# Substitutions in a minibinder against a DUF501 domain-containing protein

The target is a DUF501 domain-containing protein from Actinomycetes.

Target sequence: MTEPITPEEREVVARQLGRPPRALRAVAHRCPCGQPDVVQTSPRLEDGTPFPTLYYLTCPRAGAAASRLESTGRMREWQADLGTDPELAAGYRAAHEAYLAERDALGELPTRTTAGGMPDRVKCLHALAAHALAAGPGVNPVGDRAVAEMGQWWANGPCVRTPEDDGRASTAGSASDRGAERGRSRAGDEERA

Starting binder sequence: QPLSDEIIREAFADLRRYPDSGYALEWFVALYETYPDSFRRYLKKRGRPDFNVEEYIREARRR

The two are predicted to dock like this:
């Protein structure tokens, strides 16, 4: 169940991402530590620009766990399983349609692009885990695998610390994931396509 | 209504900065599918009228 985001939660999400969140609408799932770990985003930015993402994994510890799975070859393995397991493939296509239906209820887009390579490719475990956490078990079978194998990313403390805790941790650097959406947007200097 | 040059630049920049991000690729694809003429005009203005956006997307998906 999604919950309207509070101003305090918006600040937590901005700290988790290391940037202002885009199109943020609601908290879709909370980590056992109590902080948001998946948010729901609107299908359009404030200026009306399409934004196909519906669920975004914000917890840096969960993101790091997803990145570790990506580095171990799980995406390739599960991609191959779609080709050899018709029940898994059908469930994954159903996950794509469920994602579209939820997004369309917030605002229809002229694209069927969803998340993580759905309906027939496995391209981002962060996105698939976010969908599975938001929707609950039994909706995204590849996302469910990812969540199960990510373990207990919260076990060593909360995913976001106070400014004083962050001060101590910041001398060691950020624990952000490797596929991170961190960093500057809108001011990029790479203008050549 | 055309997509602004700033958003197109941002979509390219996100994908370059985060080449392994499914989110960046999916946003780029959604924008291109919705506004292919805006991308063509942007690329022409940047001196790249022959840049093949579809091939760029296919290469990003092969990872």
């Amino acid at each position: 169940m999604t919950e309207p985001i509070t101003p305090e939660e918006r600040e937590v999400v901005a700290r988790q991402l290391g940037r202002p969140p885009r199109a943020l609408r609601a908290v879709a799932h909370r980590c056992p530590c109590g902080q948001p770990d998946v948010v729901q985003t609107s299908p359009r930015l404030e200026d009306g620009t399409p934004f196909p993402t519906l669920y975004y994994l914000t917890c840096p510890r969960a993101g790091a766990a997803a990145s570790r799975l990506e580095s171990t070859g799980r995406m390739r393995e599960w991609q191959a399983d779609l080709g050899t397991d018709p029940e898994l493939a059908a469930g994954y296509r159903a996950a794509h349609e469920a994602y579209l239906a939820e997004r369309d209820a917030l605002g229809e887009l002229p694209t069927r692009t969803t998340a993580g390579g759905m309906p027939d490719r496995v391209k981002c475990l962060h996105a698939l885990a976010a969908h599975a956490l938001a929707a609950g078990p039994g909706v995204n079978p590849v996302g469910d695998r990812a969540v199960a194998e990510m373990g207990q990313w919260w076990a060593n403390g909360p995913c976001v610390r106070t400014p004083e805790d962050d001060g101590r941790a910041s001398t060691a650097g950020s624990a952000s994931d490797r596929g991170a959406e961190r960093g500057r947007s809108r001011a990029g200097d790479e203008e050549r396509a | 209504q055309p997509l602004s040059d700033e958003i197109i630049r941002e979509a390219f920049a996100d994908l370059r900065r985060y080449p392994d991000s499914g989110y960046a690729l999916e946003w780029f694809v959604a924008l291109y599918e919705t506004y292919p003429d805006s991308f063509r005009r942007y690329l022409k203005k940047r001196g790249r009228p022959d840049f093949n956006v579809e091939e760029y997307i296919r290469e990003a998906r092969r990872r």

The structures and binding effects described here are all computed, and only experiments could confirm them.

Mutant 1. What happens when R61E reverses a charge in the binder's fourth helix? Prediction: binding is expected to improve. The backbone of binder residue 61 hydrogen-bonds to target R121 and K123 both before and after, so no new contact accounts for the gain. Those partners are positively charged, however, and a glutamate probably makes a better neighbour for them than an arginine does. R61E is kept in the parent sequence, the best design so far and the basis for each new mutant.

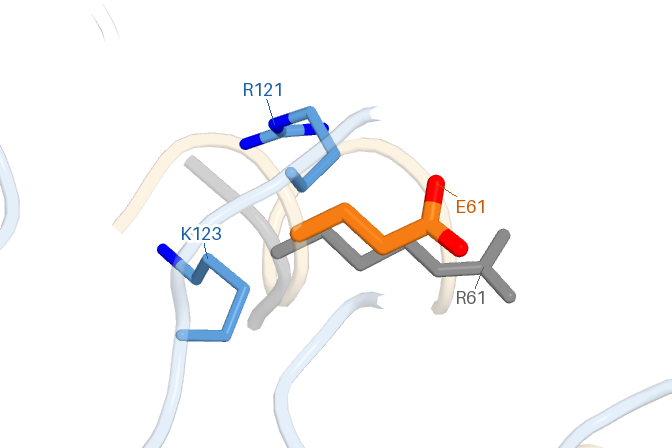
R61E beside target R121 and K123, with the old side chain in gray, the new one in orange and target residues in blue. Throughout, dashed lines are the polar contacts of just the one model drawn; the text goes by what most predictions agree on, which may be fewer bonds.

Mutant 2. How does the binder fare with D20M in a loop and Y23W in its second helix? Prediction: it comes out behind the parent sequence, which stands. Binder D20 only grazes target K123, whereas Y23 rests against target T53, Y56 and A127. The mutant cannot be placed reliably on the target, so its contacts are unknown. Tryptophan may be too bulky for the tyrosine's site, but the two substitutions cannot be judged separately.

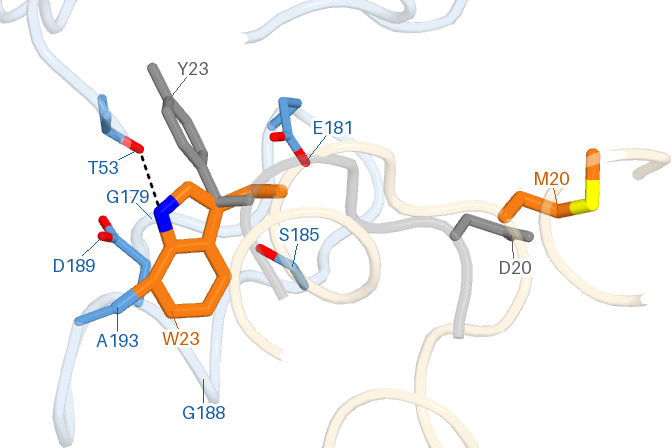
Y23W and D20M, drawn with target residues including T53, G179, E181 and S185.

Mutant 3. What is the effect of G22L, which adds a side chain to the binder's second helix? Prediction: it is expected to impair binding and is dropped. The glycine makes only faint contact with target C124. The leucine lies against target H126, but with the binder in a different orientation, which suggests that the original arrangement has little room for a large residue here.

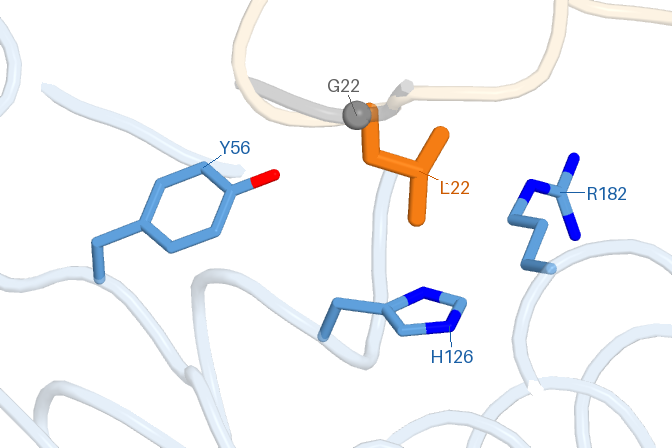
G22L with target Y56, H126 and R182, the old binder superimposed on the new pose.

Mutant 4. T34V swaps a hydroxyl for a methyl group in the binder's second helix; what follows? Prediction: a gain in modelled binding. Valine keeps the threonine's contacts with target P50 and P110 and adds T111, while the binder shifts and its A30 loses touch with that same residue. Proline rings offer a largely nonpolar surface, which plausibly suits the fully nonpolar side chain. T34V joins the parent sequence.

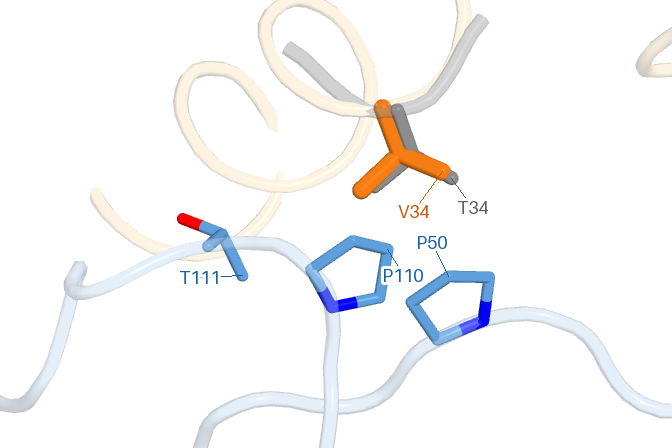
T34V next to target P50, P110 and T111.

Mutant 5. Does it matter if R62A shortens a side chain in the binder's fourth helix? Prediction: the substitution is tolerated, with no clear advantage. Although the binder moves, arginine and alanine alike merely brush target R121 and K123, so the long side chain appears to contribute little. Removing a positive charge near these residues is evidently not always enough to help. The parent sequence keeps R62.

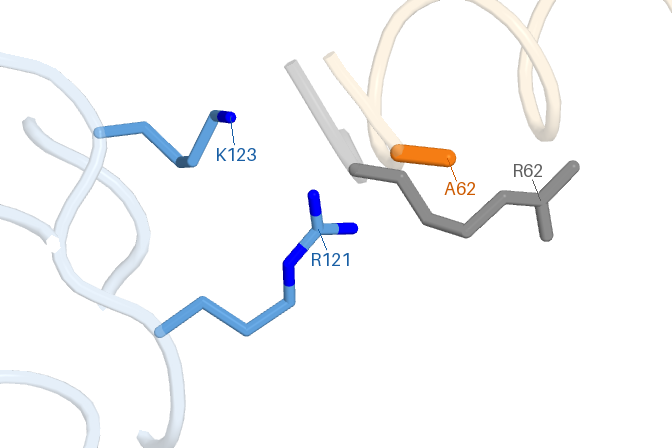
R62A with target R121 and K123.

Mutant 6. What does an aromatic ring, introduced by L31F, do in the binder's second helix? Prediction: it is damaging in the model, so L31 stays. Leucine contacts target P50, and phenylalanine reaches target T49 as well. The binder shifts, though, losing the hydrogen bonds from its W27 to the backbone of target P50 and from its E33 to target T113. The extra packing seems not to repay the disturbance nearby.

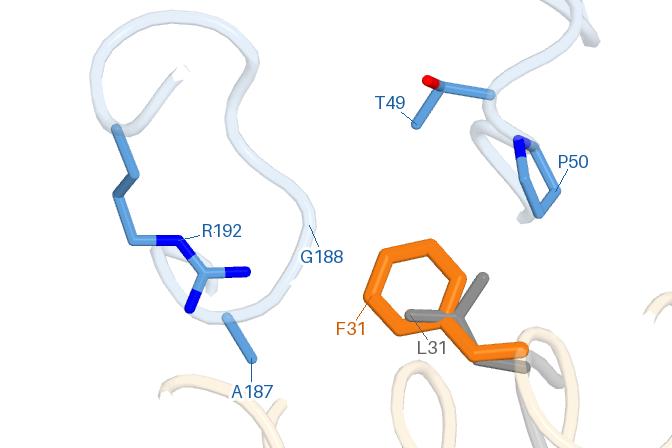
L31F shown with target T49, P50, A187, G188 and R192.

Mutant 7. How does W27Y, an exchange of aromatic residues in the binder's second helix, compare with the parent sequence? Prediction: it comes out behind and is set aside. Tryptophan lies against target F51 and hydrogen-bonds to the backbone of target P50. In a shifted pose, tyrosine touches target T49 and F51 but lacks that bond. Its hydroxyl can also donate a hydrogen bond, but probably sits in the wrong place to stand in for the indole NH.

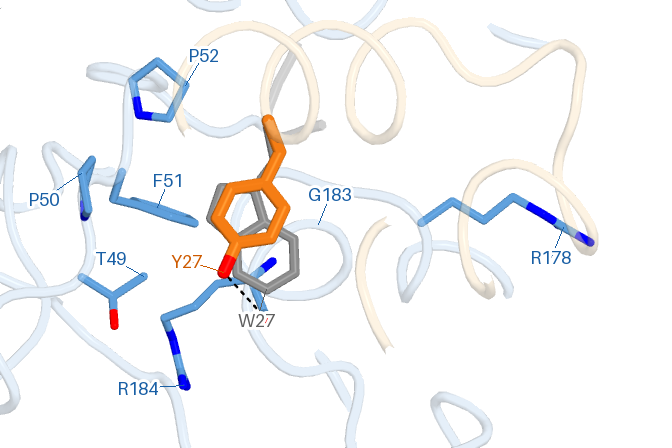
W27Y with target residues including T49, P50, F51 and P52.

Mutant 8. What comes of removing a binder loop side chain with D20G? Prediction: binding is expected to stay about the same. The aspartate's marginal contact with target K123 disappears as the binder shifts, and glycine finds no lasting partner. The acidic side chain therefore looks dispensable, but with nothing gained the parent sequence retains it.

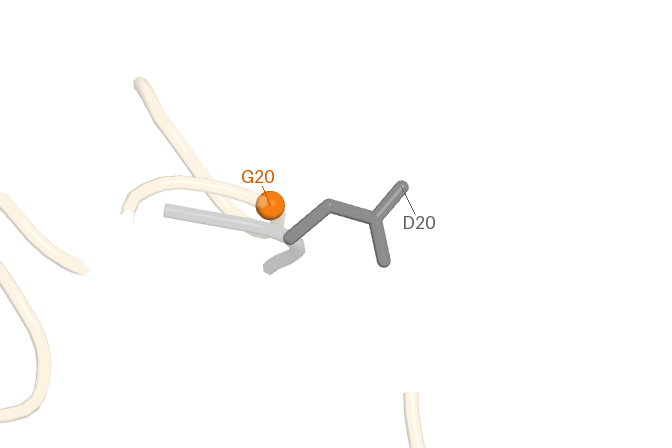
D20G, with no target residue near enough to be drawn.

Mutant 9. How does the interface respond to A30V in the binder's second helix? Prediction: a large gain in computed binding. Alanine touches only target P52, while valine spans P52, T111 and T113, probably filling space that a methyl group leaves open. Elsewhere, binder L3 meets target T49, binder D14 forms a salt bridge with target R22, and binder Y23 gains a hydrogen bond to the backbone of target H126. These additions apparently outweigh the losses: binder L31 and V34 part from target P50, and binder E33 loses its bond to target T113. A30V is carried forward.

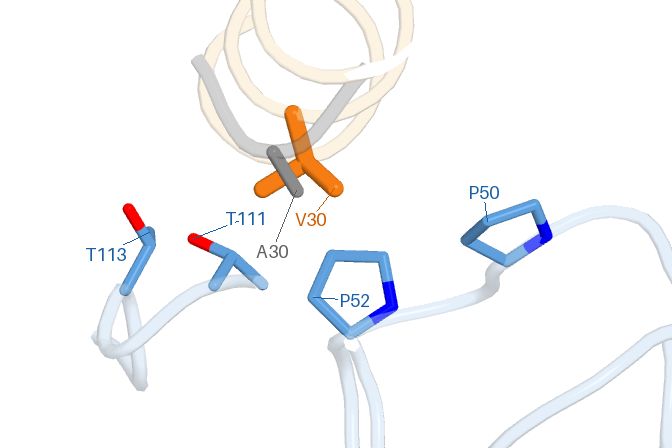
A30V among target P50, P52, T111 and T113.

Mutant 10. Where does R46K, in the binder's third helix, leave the design? Prediction: roughly level with the parent sequence, which is unchanged. Arginine scarcely reaches target E191, and after a shift in pose lysine has no consistent contact. Exchanging one positive residue for another at the fringe of the interface presumably puts little at stake.

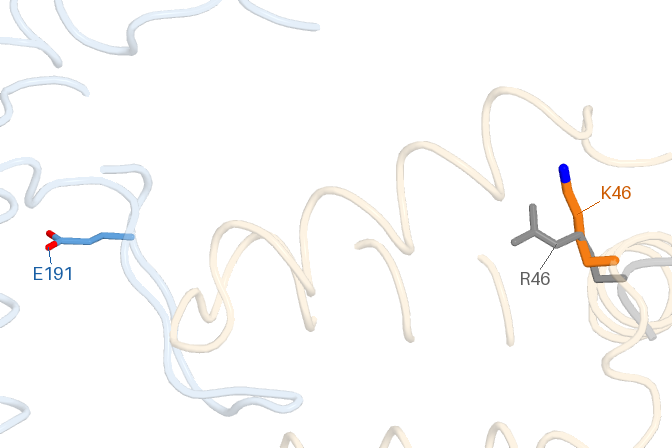
R46K and target E191.

Mutant 11. What results from combining W27F and R46I in the binder? Prediction: a large loss of modelled binding, and neither is kept. Binder W27 contacts target R22, F51 and P52 and hydrogen-bonds to the P50 backbone. Phenylalanine touches target T49 and F51, and its ring cannot make that bond. Isoleucine loses the faint contact of R46 with target E191. As the binder shifts, its Y23 loses the bond to target H126, although its E26 and E61 gain bonds to target G117 and R121, respectively. Mutant 7 makes W27F the likelier cause, but R46I may contribute.

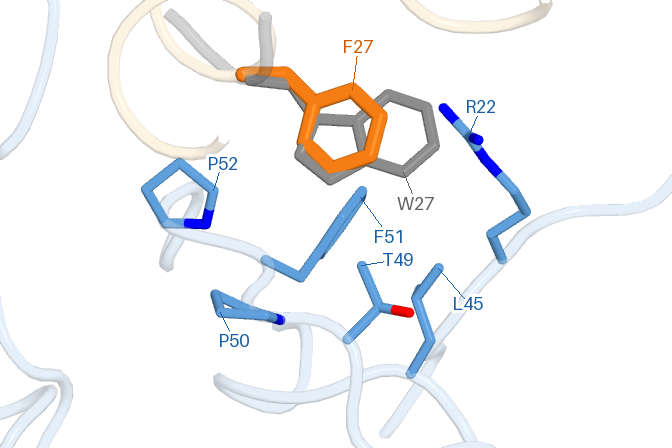
W27F with target R22, L45, T49, P50, F51 and P52.

Mutant 12. What happens when Y23F takes the hydroxyl off a binder tyrosine? Prediction: binding is expected to be impaired, so Y23 remains. The ring still sits against target T53, Y56, H126 and A127, but the hydrogen bonds to the backbone of target Y55, L57 and H126 vanish. Binder E26 picks up contact with target T113 and a bond to the G117 backbone without making up the difference. With the ring's partners preserved, the loss points to the hydroxyl as a polar anchor.

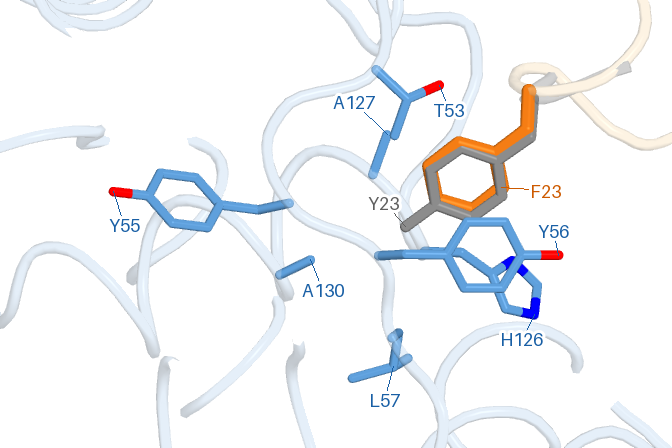
Y23F surrounded by target T53, Y55, Y56, L57, H126, A127 and A130.

Mutant 13. How do E10L in the binder's first helix and E61W in its fourth act together? Prediction: the mutant comes out far behind and is discarded. In the parent sequence, E10 lightly touches target R22 and the E61 backbone hydrogen-bonds to target K123. No dependable bound structure emerges for the mutant. Each substitution replaces an acid near a positive target residue with a hydrophobic group, so lost electrostatic attraction is a possible cause, though the blame cannot be divided.

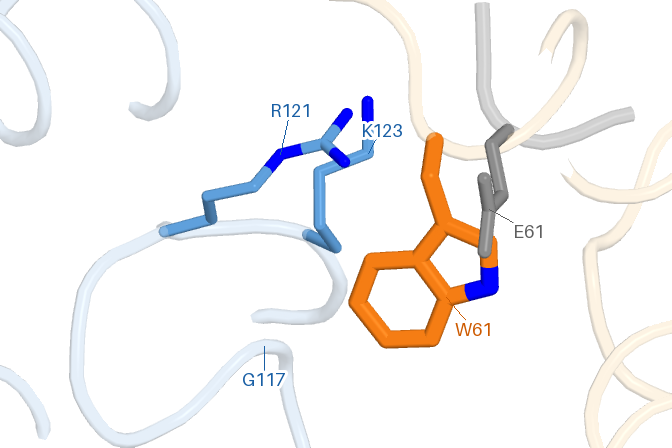
E61W overlaid on the parent sequence's pose, with target G117, R121 and K123.

Mutant 14. What is the joint effect of E26L in the binder's second helix and E61D in its fourth? Prediction: the pair is advantageous in the model. Binder E26 contacts target A115 and hydrogen-bonds to the G116 backbone; leucine trades that bond for broader packing against target P52, T114 and A115. Binder D61 keeps the backbone bond to target K123 and adds a salt bridge with R121. The pose shifts, and binder E33 regains its bond to target T113. The gain could come from nonpolar packing, charge pairing or both, and the two substitutions enter the parent sequence together.

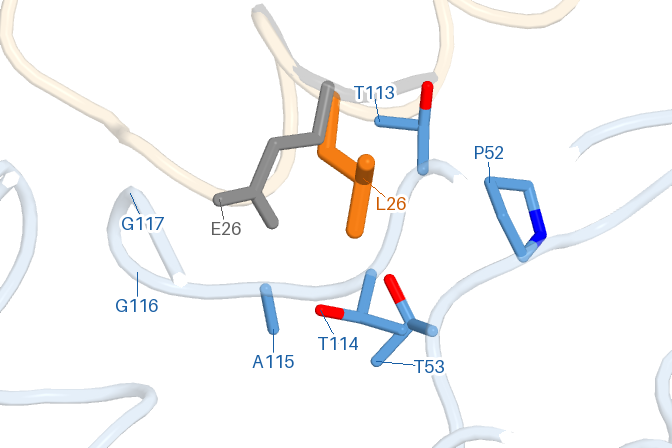
E26L with target P52, T53 and the stretch from T113 to G117.

Mutant 15. What does E10Y do on its own in the binder's first helix? Prediction: it is severely damaging to modelled binding, and E10 is retained. The glutamate only skims target R22, yet with tyrosine there the binder has no trustworthy placement. The contacts do not explain so large an effect. As in mutant 13, an acid is lost at this position, so longer-range attraction or the binder's own fold may be involved.

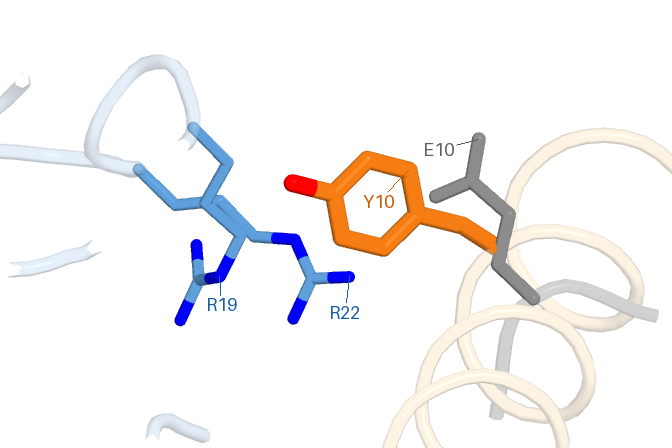
E10Y overlaid on the parent sequence's pose, with target R19 and R22.

Mutant 16. How does the design respond when Y18K places a positive charge in a binder loop? Prediction: there is no appreciable change. Neither tyrosine nor lysine stays in contact with the target, which likely explains why such different side chains are equally tolerated. The parent sequence keeps Y18.

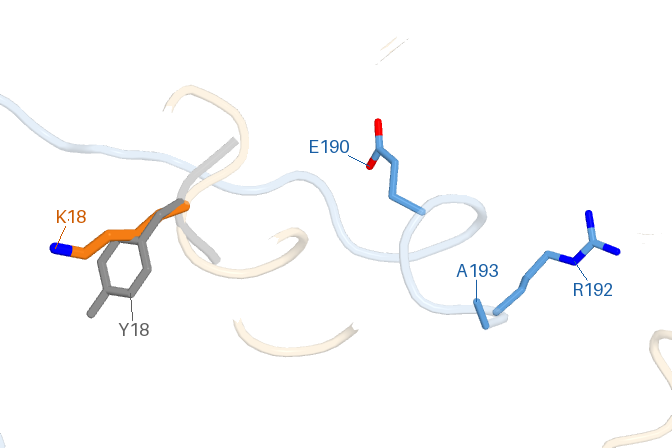
Y18K with target E190, R192 and A193.

Mutant 17. What follows from R62H in the binder's fourth helix? Prediction: it is tolerated without a gain, so it is not adopted. Histidine gives up the arginine's glancing contact with target K123. The binder moves, and its R63 gains a salt bridge with target E70 and a backbone hydrogen bond to K123. Meanwhile binder L3 leaves target T49, binder W27 leaves target P52, and binder Y23 loses its bond to target H126. These changes may roughly cancel.

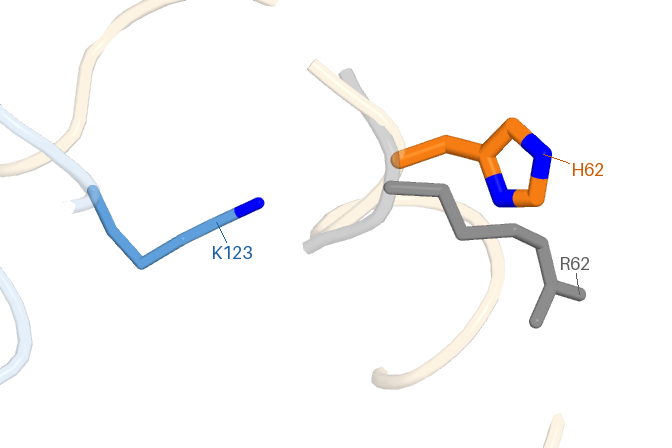
R62H and target K123.

Mutant 18. How does Y23I, which replaces a ring with a branched side chain in the binder's second helix, turn out? Prediction: a loss of computed binding, leaving the parent sequence as it is. Isoleucine still meets target T53 and Y56, but lacks the tyrosine's packing against H126 and A127 and its bonds to the L57 and H126 backbone. In the shifted pose, binder E10 forms a salt bridge with target R22 and binder L26 reaches target T113. These do not compensate, suggesting again that nonpolar contact alone does not satisfy this site.

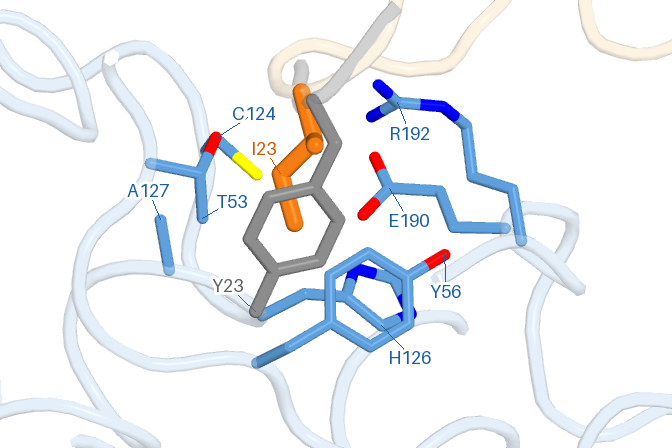
Y23I with target residues including T53, Y56, C124, H126 and A127.

The best design overall carries E26L, A30V, T34V and R61D, the last reached by way of R61E. It comes out far ahead of the starting binder in the prediction, and its interface is modelled with confidence.

Final binder sequence: QPLSDEIIREAFADLRRYPDSGYALLWFVVLYEVYPDSFRRYLKKRGRPDFNVEEYIREADRR

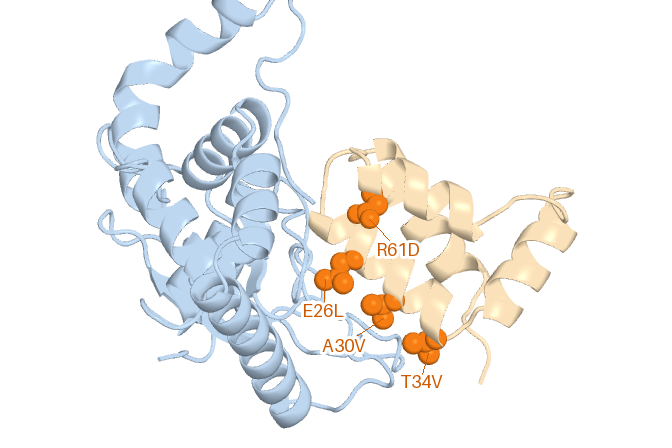
The whole final complex, with the target in pale blue, the binder in pale orange and side chains that differ from the start as orange spheres.

The predictions favor a binder whose second helix carries most of the interface, anchored by aromatic residues that also hydrogen-bond to the target backbone. Binder position 23 prefers tyrosine, which fits among target T53, Y56, H126 and A127 and bonds to L57 and H126. Binder position 27 prefers tryptophan, which lies against target R22, F51 and P52 and bonds to P50. Around them, aliphatic side chains suit the target's loops at P50 to P52 and P110 to A115: valine at binder positions 30 and 34, and leucine at 31 and 26, although L26 is tested only alongside D61. Binder E33 adds hydrogen bonds to target T111 and T113.

Away from that helix, the predictions favor acidic residues facing the target's positive charges, with binder D61 near target R121 and K123, and binder E10 and D14 near target R22. Binder positions 18, 20, 46 and 62 tolerate the single substitutions tried. The changes to avoid, by these predictions, are added bulk at binder positions 22 and 31, a large uncharged residue at 10, and replacements at 23 or 27 that keep some packing but give up the hydrogen bonds to the target backbone.